# Reading a Nanobody Interface on an Acyl Carrier Protein

The target is the acyl carrier protein of *Nitrosomonas marina*, one of the small proteins that carry growing acyl chains during fatty-acid synthesis. Its surface poses a mixed chemical problem. Nonpolar residues such as Leu37, Leu40 and Ile44 offer greasy contact, but acidic ones such as Asp35, Glu47, Asp56 and Glu60 surround them, with an occasional base such as Lys38. A binder must cover the first group without leaving the charges of the second unanswered.

Target sequence: MSANKVVKGILSEKLGVDRRSIRMESRIGDDLGADSLKYLEIIIALESGLDIRIEDADAEKVVTVRDLLDVVRNEVDLKRQAKAA

The binder is a nanobody, a single antibody domain that reaches its target mainly through three loops, CDR1 to CDR3. Residues are numbered sequentially along each chain.

Starting binder sequence: QVQLQESGGGLVQAGESLRLSCAASGGTSSIDTMGWFRQAPGKEREFVASINRDGRPTYAMDFVKGRFTISRDNSKNTLYLQMNSLKPEDTAVYYCAAVDGPSGYYYPFFKFYWGQGTQVTVSS

All structures and binding effects described here are computed, not measured. Each variant is compared with the best design so far.

## The CDR3 tyrosines and the start of CDR2

The first variant puts lysine in place of Tyr106, in CDR3. Introduce this mutation and what you get is, by prediction, no real shift in binding. Tyr106 lies against the target's Asp35, Ser36, Tyr39 and Val62, and its side chain hydrogen-bonds to the backbone of Ala59 and Val62. Lys106 keeps no steady contact, and the whole pose moves. The contacts don't explain why so large a loss costs so little. The starting design stays the best so far.

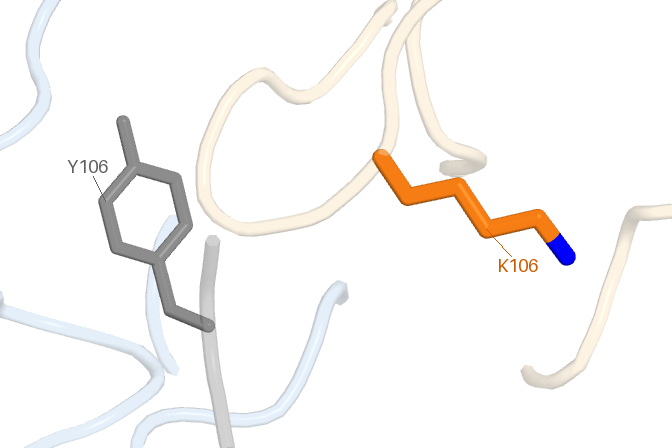
Lysine in place of Tyr106, with the old side chain gray, the new one orange and the old binder laid onto the new pose; no target residue is close enough to be drawn. The close-ups each come from a single predicted structure, whose polar contacts are dashed; a bond that most other predictions lack is treated as absent in the text.

Let's talk about glycine in place of Ser50, in CDR2. It is predicted to help binding to the target. Ser50 rests on the target's Leu37, while Gly50 only grazes it. The binder's Phe37 now reaches Leu37, though Val99 lets go of it. Perhaps removing a small polar side chain leaves room for greasier contact. This variant becomes the best design so far.

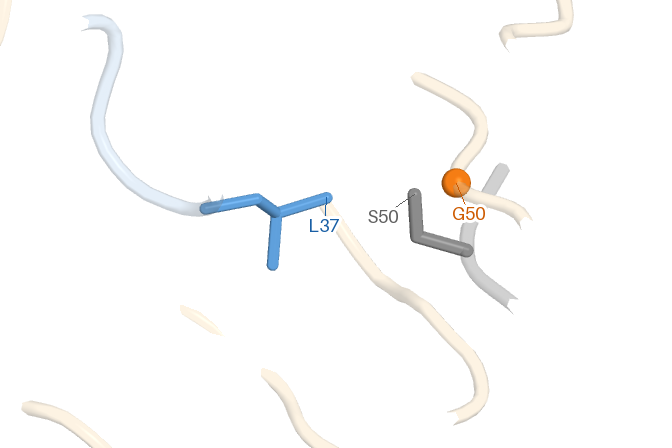
Glycine in place of Ser50, beside the target's Leu37.

The short version for tryptophan in place of Tyr105, in CDR3: likely no change. Tyr105 sits against Gly29, Asp30 and Gly33 of the target. Trp105 holds none of them steadily, and the pose shifts. The binder's Asp32 and Thr33 gain hydrogen bonds to Ser36, while Phe37 loses Leu37, so gains and losses may roughly offset. The mutation is not kept.

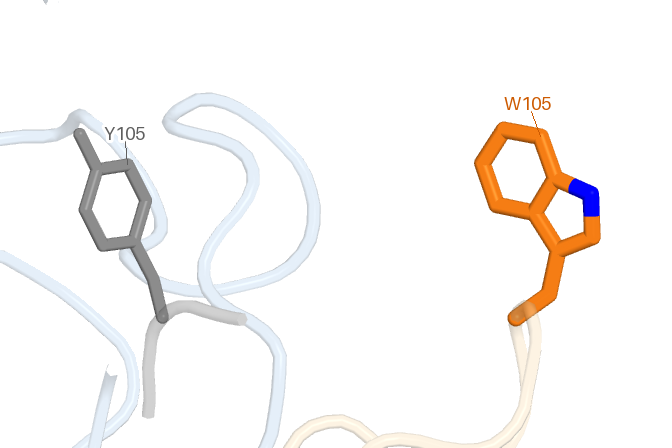
Tryptophan in place of Tyr105, with the old binder laid onto the new pose; no target residue is close enough to be drawn.

## The aromatic run of CDR3

Next comes leucine in place of Phe112, near the end of CDR3. Once this mutation is made, the predicted interaction with the target is undermined. Phe112 lies across Tyr39, Leu40 and Glu60, and its backbone hydrogen-bonds to Glu60. For Leu112 the model gives no placement reliable enough to read contacts from. Leucine is greasy too, but it is smaller and lacks the aromatic ring, which may be what this spot misses. Phe112 stays.

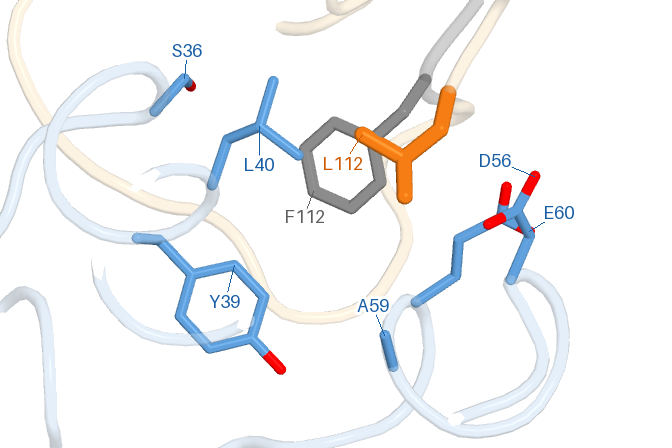
Leucine in place of Phe112, near the target's Tyr39, Leu40 and Glu60.

Position 106 returns, now with leucine in place of Tyr106. In this binder, the mutation is not expected to alter binding. As with lysine, the tyrosine's contacts with Asp35, Tyr39 and Val62 and its hydrogen bonds vanish, and the pose moves. Thr33 of the binder picks up hydrogen bonds to Ser36 and to the backbone of Leu37, which may repay part of the loss. The best design so far is unchanged.

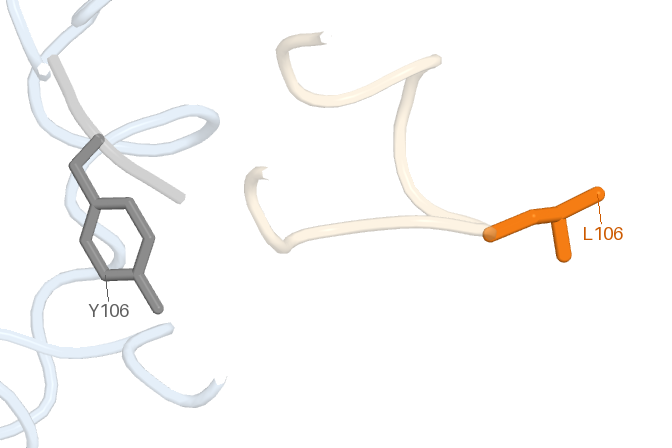
Leucine in place of Tyr106, with the old binder laid onto the new pose; no target residue is close enough to be drawn.

For glycine in place of Phe110, also in CDR3, the model expects binding to rise. Phe110 does little here, only brushing Ser36 and Glu60, and Gly110 merely grazes Glu60. The pose shifts around it: the binder's Tyr107 settles on Glu60 and Phe109 on Ile28, while Tyr105 leaves Gly29 and Gly33. One reading is that a bulky ring with little to hold was in the way of its neighbors. This variant is carried forward.

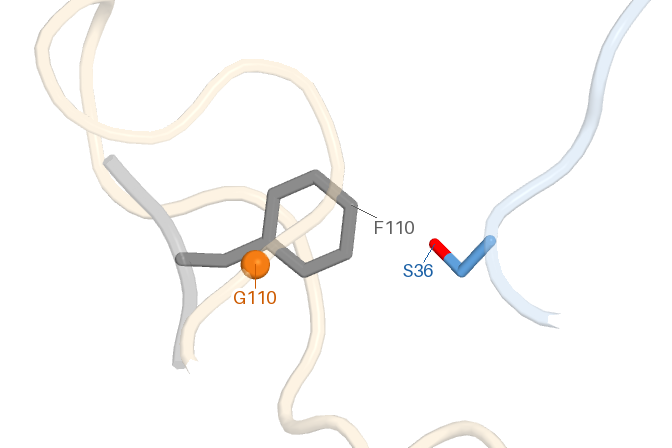
Glycine in place of Phe110, near the target's Ser36.

## The lysine beside Glu60

Introduce serine in place of Lys111, in CDR3, and what you get is a large predicted decline in binding. Lys111 lies against the target's Glu60; Ser111 scarcely reaches it. Lysine's positive charge suits an acidic neighbor, and serine is both shorter and uncharged, a likely reason for the loss. The lysine stays.

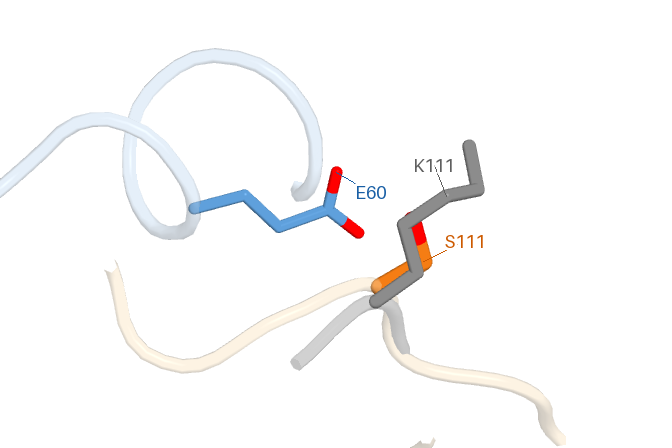
Serine in place of Lys111, beside the target's Glu60.

Let's talk about proline in place of the same Lys111. It is predicted to hurt binding to the target, though less severely than serine. Contact with Glu60 again fades, and the positive charge is again gone. Tyr107 gains Lys61 and Val63, but Phe109 loses a backbone hydrogen bond to Ser36 and Phe112 loses Asp56. The best design so far keeps its lysine.

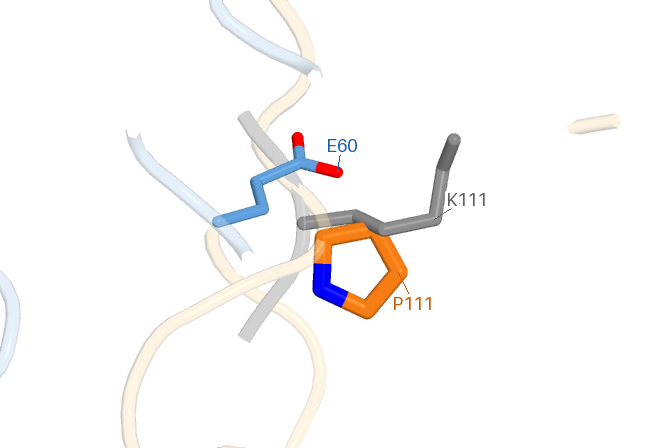
Proline in place of Lys111, beside the target's Glu60.

## Tyr106 and Phe112 in the shifted pose

The short version for tryptophan in place of Tyr106: likely worse binding. Since the pose moved, Tyr106 only skims Glu60 and Lys61, and Trp106 does the same. The contacts therefore don't explain the decline. Tyrosine remains.

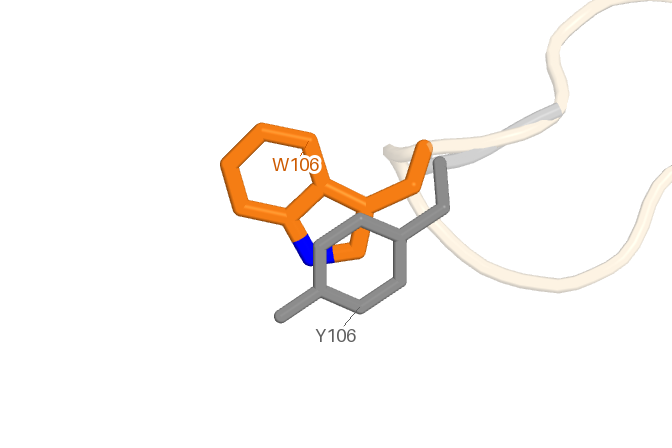
Tryptophan in place of Tyr106; no target residue is close enough to be drawn.

Now histidine in place of Phe112. Once this mutation is made, the interaction with the target is, by prediction, weakened. Phe112 covers Tyr39, Leu40, Asp56 and Glu60. His112 keeps Leu40 and Asp56, along with the backbone hydrogen bond to Glu60, and adds a hydrogen bond to Asp56, but it gives up its packing against Tyr39 and Glu60. Histidine is smaller and more polar than phenylalanine, so the new bond probably doesn't repay the lost surface. Phe112 stays again.

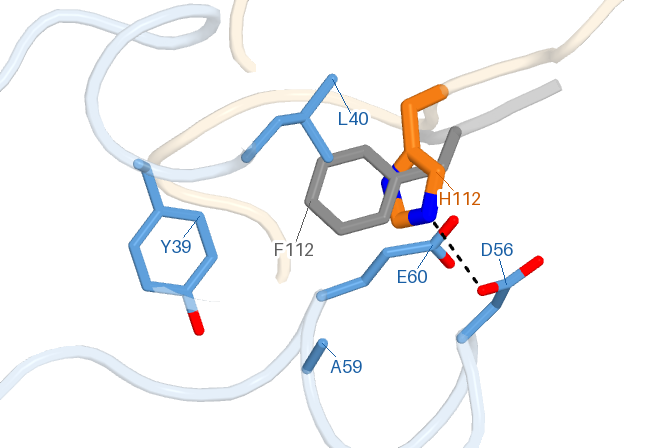
Histidine in place of Phe112, near the target's Tyr39, Leu40, Asp56 and Glu60.

## CDR2 and Phe109

One variant carries two mutations: asparagine in place of Gly50, in CDR2, and leucine in place of Phe109, in CDR3. In this binder, the pair sharply reduces predicted binding. Gly50 only grazes Leu37, whereas Phe109 spreads over Ile28, Gly29, Ala34, Asp35, Ser36 and Tyr39, with a backbone hydrogen bond to Ser36. Neither new residue is placed reliably. Losing the broad aromatic ring may matter, but the two effects can't be separated. Both mutations are dropped.

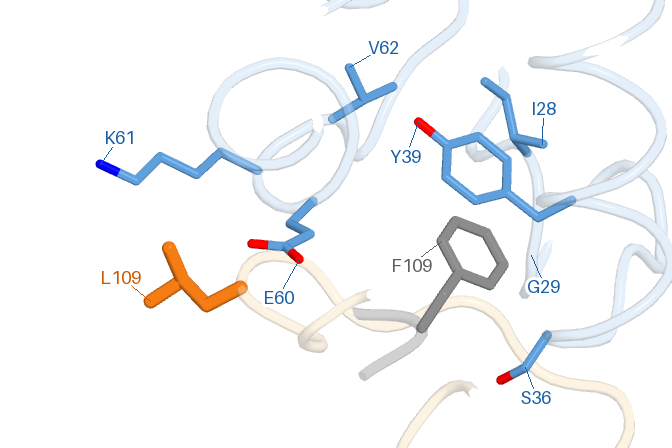
Leucine in place of Phe109, from the double variant, laid onto the earlier design's pose near the target's Ile28, Ser36 and Tyr39.

For leucine in place of Ile51, in CDR2, the model expects binding to hold. Both residues are nonpolar, equal in size, and only graze Leu37, so little is at stake. Ile51 is retained.

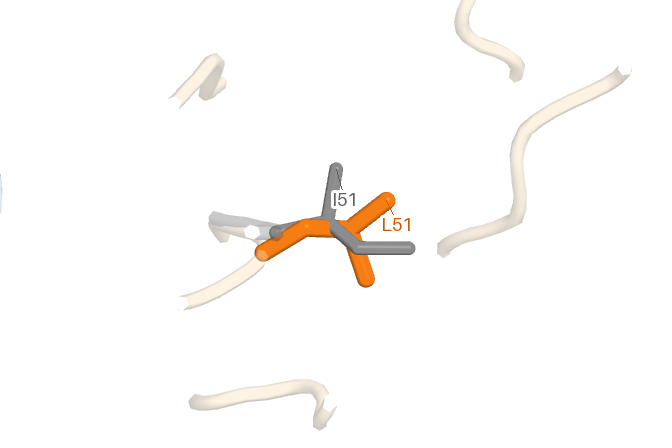
Leucine in place of Ile51; no target residue is close enough to be drawn.

## Position 99, at the start of CDR3

Introduce histidine in place of Val99 and what you get is a predicted decline in binding. Val99 rests on the target's Ser36, and His99 does too, but the pose shifts. Tyr105 regains Gly29 and Gly33, while Phe109 loses Ile28 and Gly29 and Tyr107 loses Glu60. A larger, more polar side chain may fit poorly here. Valine stays.

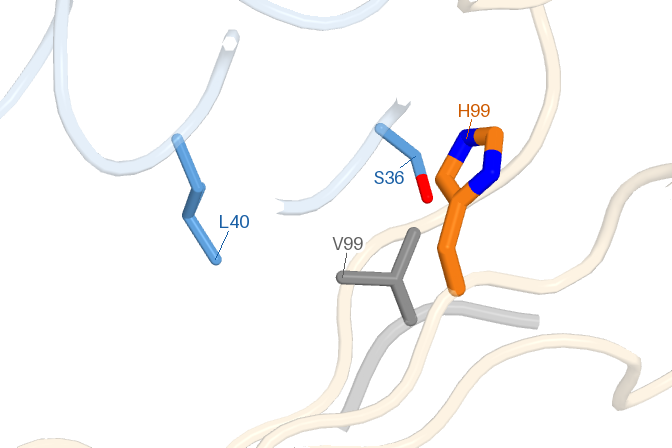
Histidine in place of Val99, near the target's Ser36 and Leu40.

Let's talk about isoleucine in place of Val99. It is predicted to help binding to the target. Ile99 keeps Ser36 and extends to Leu40. The extra carbon likely adds nonpolar contact without adding polarity. Isoleucine is carried forward.

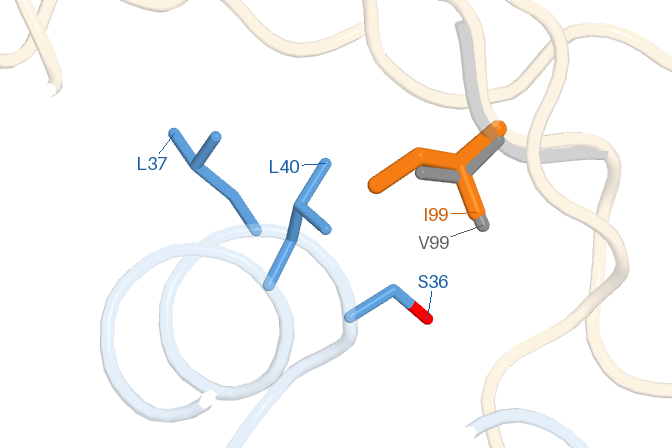
Isoleucine in place of Val99, near the target's Ser36, Leu37 and Leu40.

## The charged edge by CDR2

The next variant combines alanine in place of Thr33, in CDR1, with aspartate in place of Thr58, in CDR2. The short version for the pair: likely better binding. Ala33 still rests on Leu37, as Thr33 did. Thr58 only skims Leu37 and Glu41, but Asp58 forms a salt bridge with the target's Lys38, despite sitting near the like charge of Glu41. That opposite-charge pairing is a plausible source of the gain, though the mutations weren't separated. Both are kept.

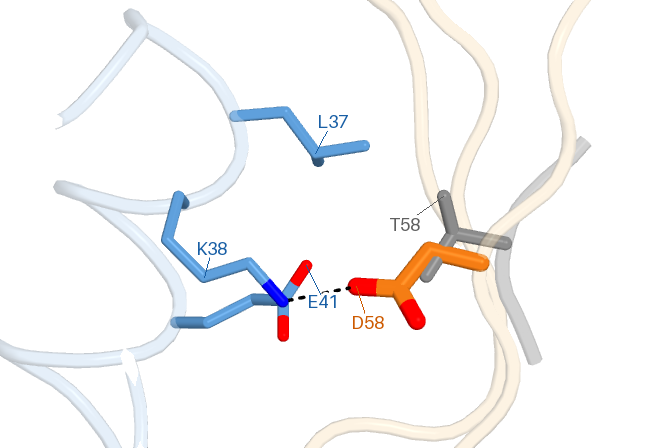
Aspartate in place of Thr58, from the double variant, near the target's Leu37, Lys38 and Glu41.

Another pair puts arginine in place of Asn52, in CDR2, and glycine in place of Pro102, in CDR3. Once both mutations are made, the predicted interaction with the target is strengthened. Asn52 hydrogen-bonds to Asp35 and rests on Leu37; Arg52 keeps Leu37 and forms a salt bridge with Asp35, although Lys38 brings a like charge close. Pro102 only grazes Ser36, and Gly102 touches nothing steadily. The new charge pairing may help, but the pair is again untested apart. Both are carried forward.

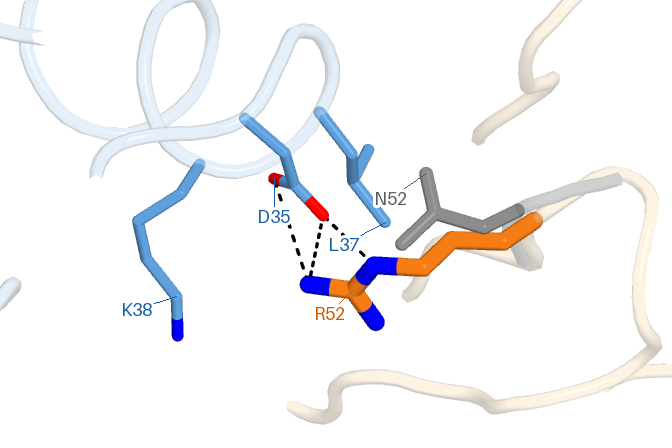
Arginine in place of Asn52, from the double variant, near the target's Asp35, Leu37 and Lys38.

## The finished interface

This last variant is the best design overall, with predicted binding far better than the start. It carries Ala33, Gly50, Arg52, Asp58, Ile99, Gly102 and Gly110.

Final binder sequence: QVQLQESGGGLVQAGESLRLSCAASGGTSSIDAMGWFRQAPGKEREFVAGIRRDGRPDYAMDFVKGRFTISRDNSKNTLYLQMNSLKPEDTAVYYCAAIDGGSGYYYPFGKFYWGQGTQVTVSS

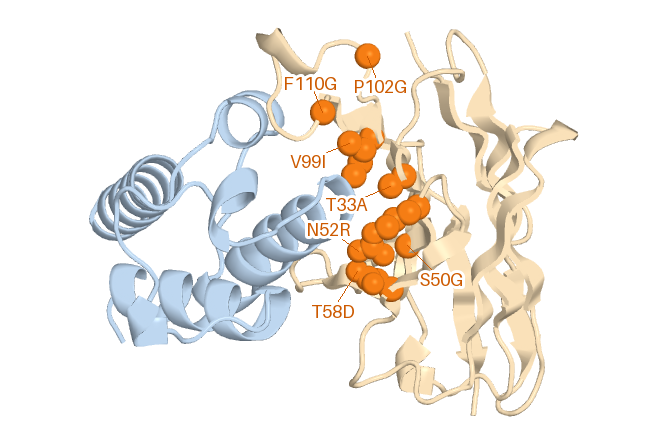
The whole final complex, with the target pale blue, the binder pale orange and the side chains that differ from the start shown as orange spheres.

## What this target wants from a binder

The predictions favor a greasy center with matched charges around it. Phe112 anchors that center against Tyr39 and Leu40, and both smaller replacements, leucine and histidine, are predicted to weaken binding. Phe109 also covers a wide area, but its only test was in a pair. Position 99 favors a nonpolar, branched side chain: isoleucine over valine, and valine over histidine.

Around the rim, position 111 favors lysine beside Glu60, since serine and proline both score as losses. Asp58 facing Lys38 and Arg52 facing Asp35 look favorable, though each arrived with a second mutation. Arg45, in the framework, pairs with Glu47 and was never varied.

Bulk is not always welcome. Glycine is favored over serine at 50 and over phenylalanine at 110. Position 106 is harder to read: lysine and leucine seem tolerated in the earlier pose, tryptophan is disfavored in the later one, and contacts alone don't say why. The things to avoid, then, are shrinking Phe112, removing the charge at 111, and placing a polar ring at 99.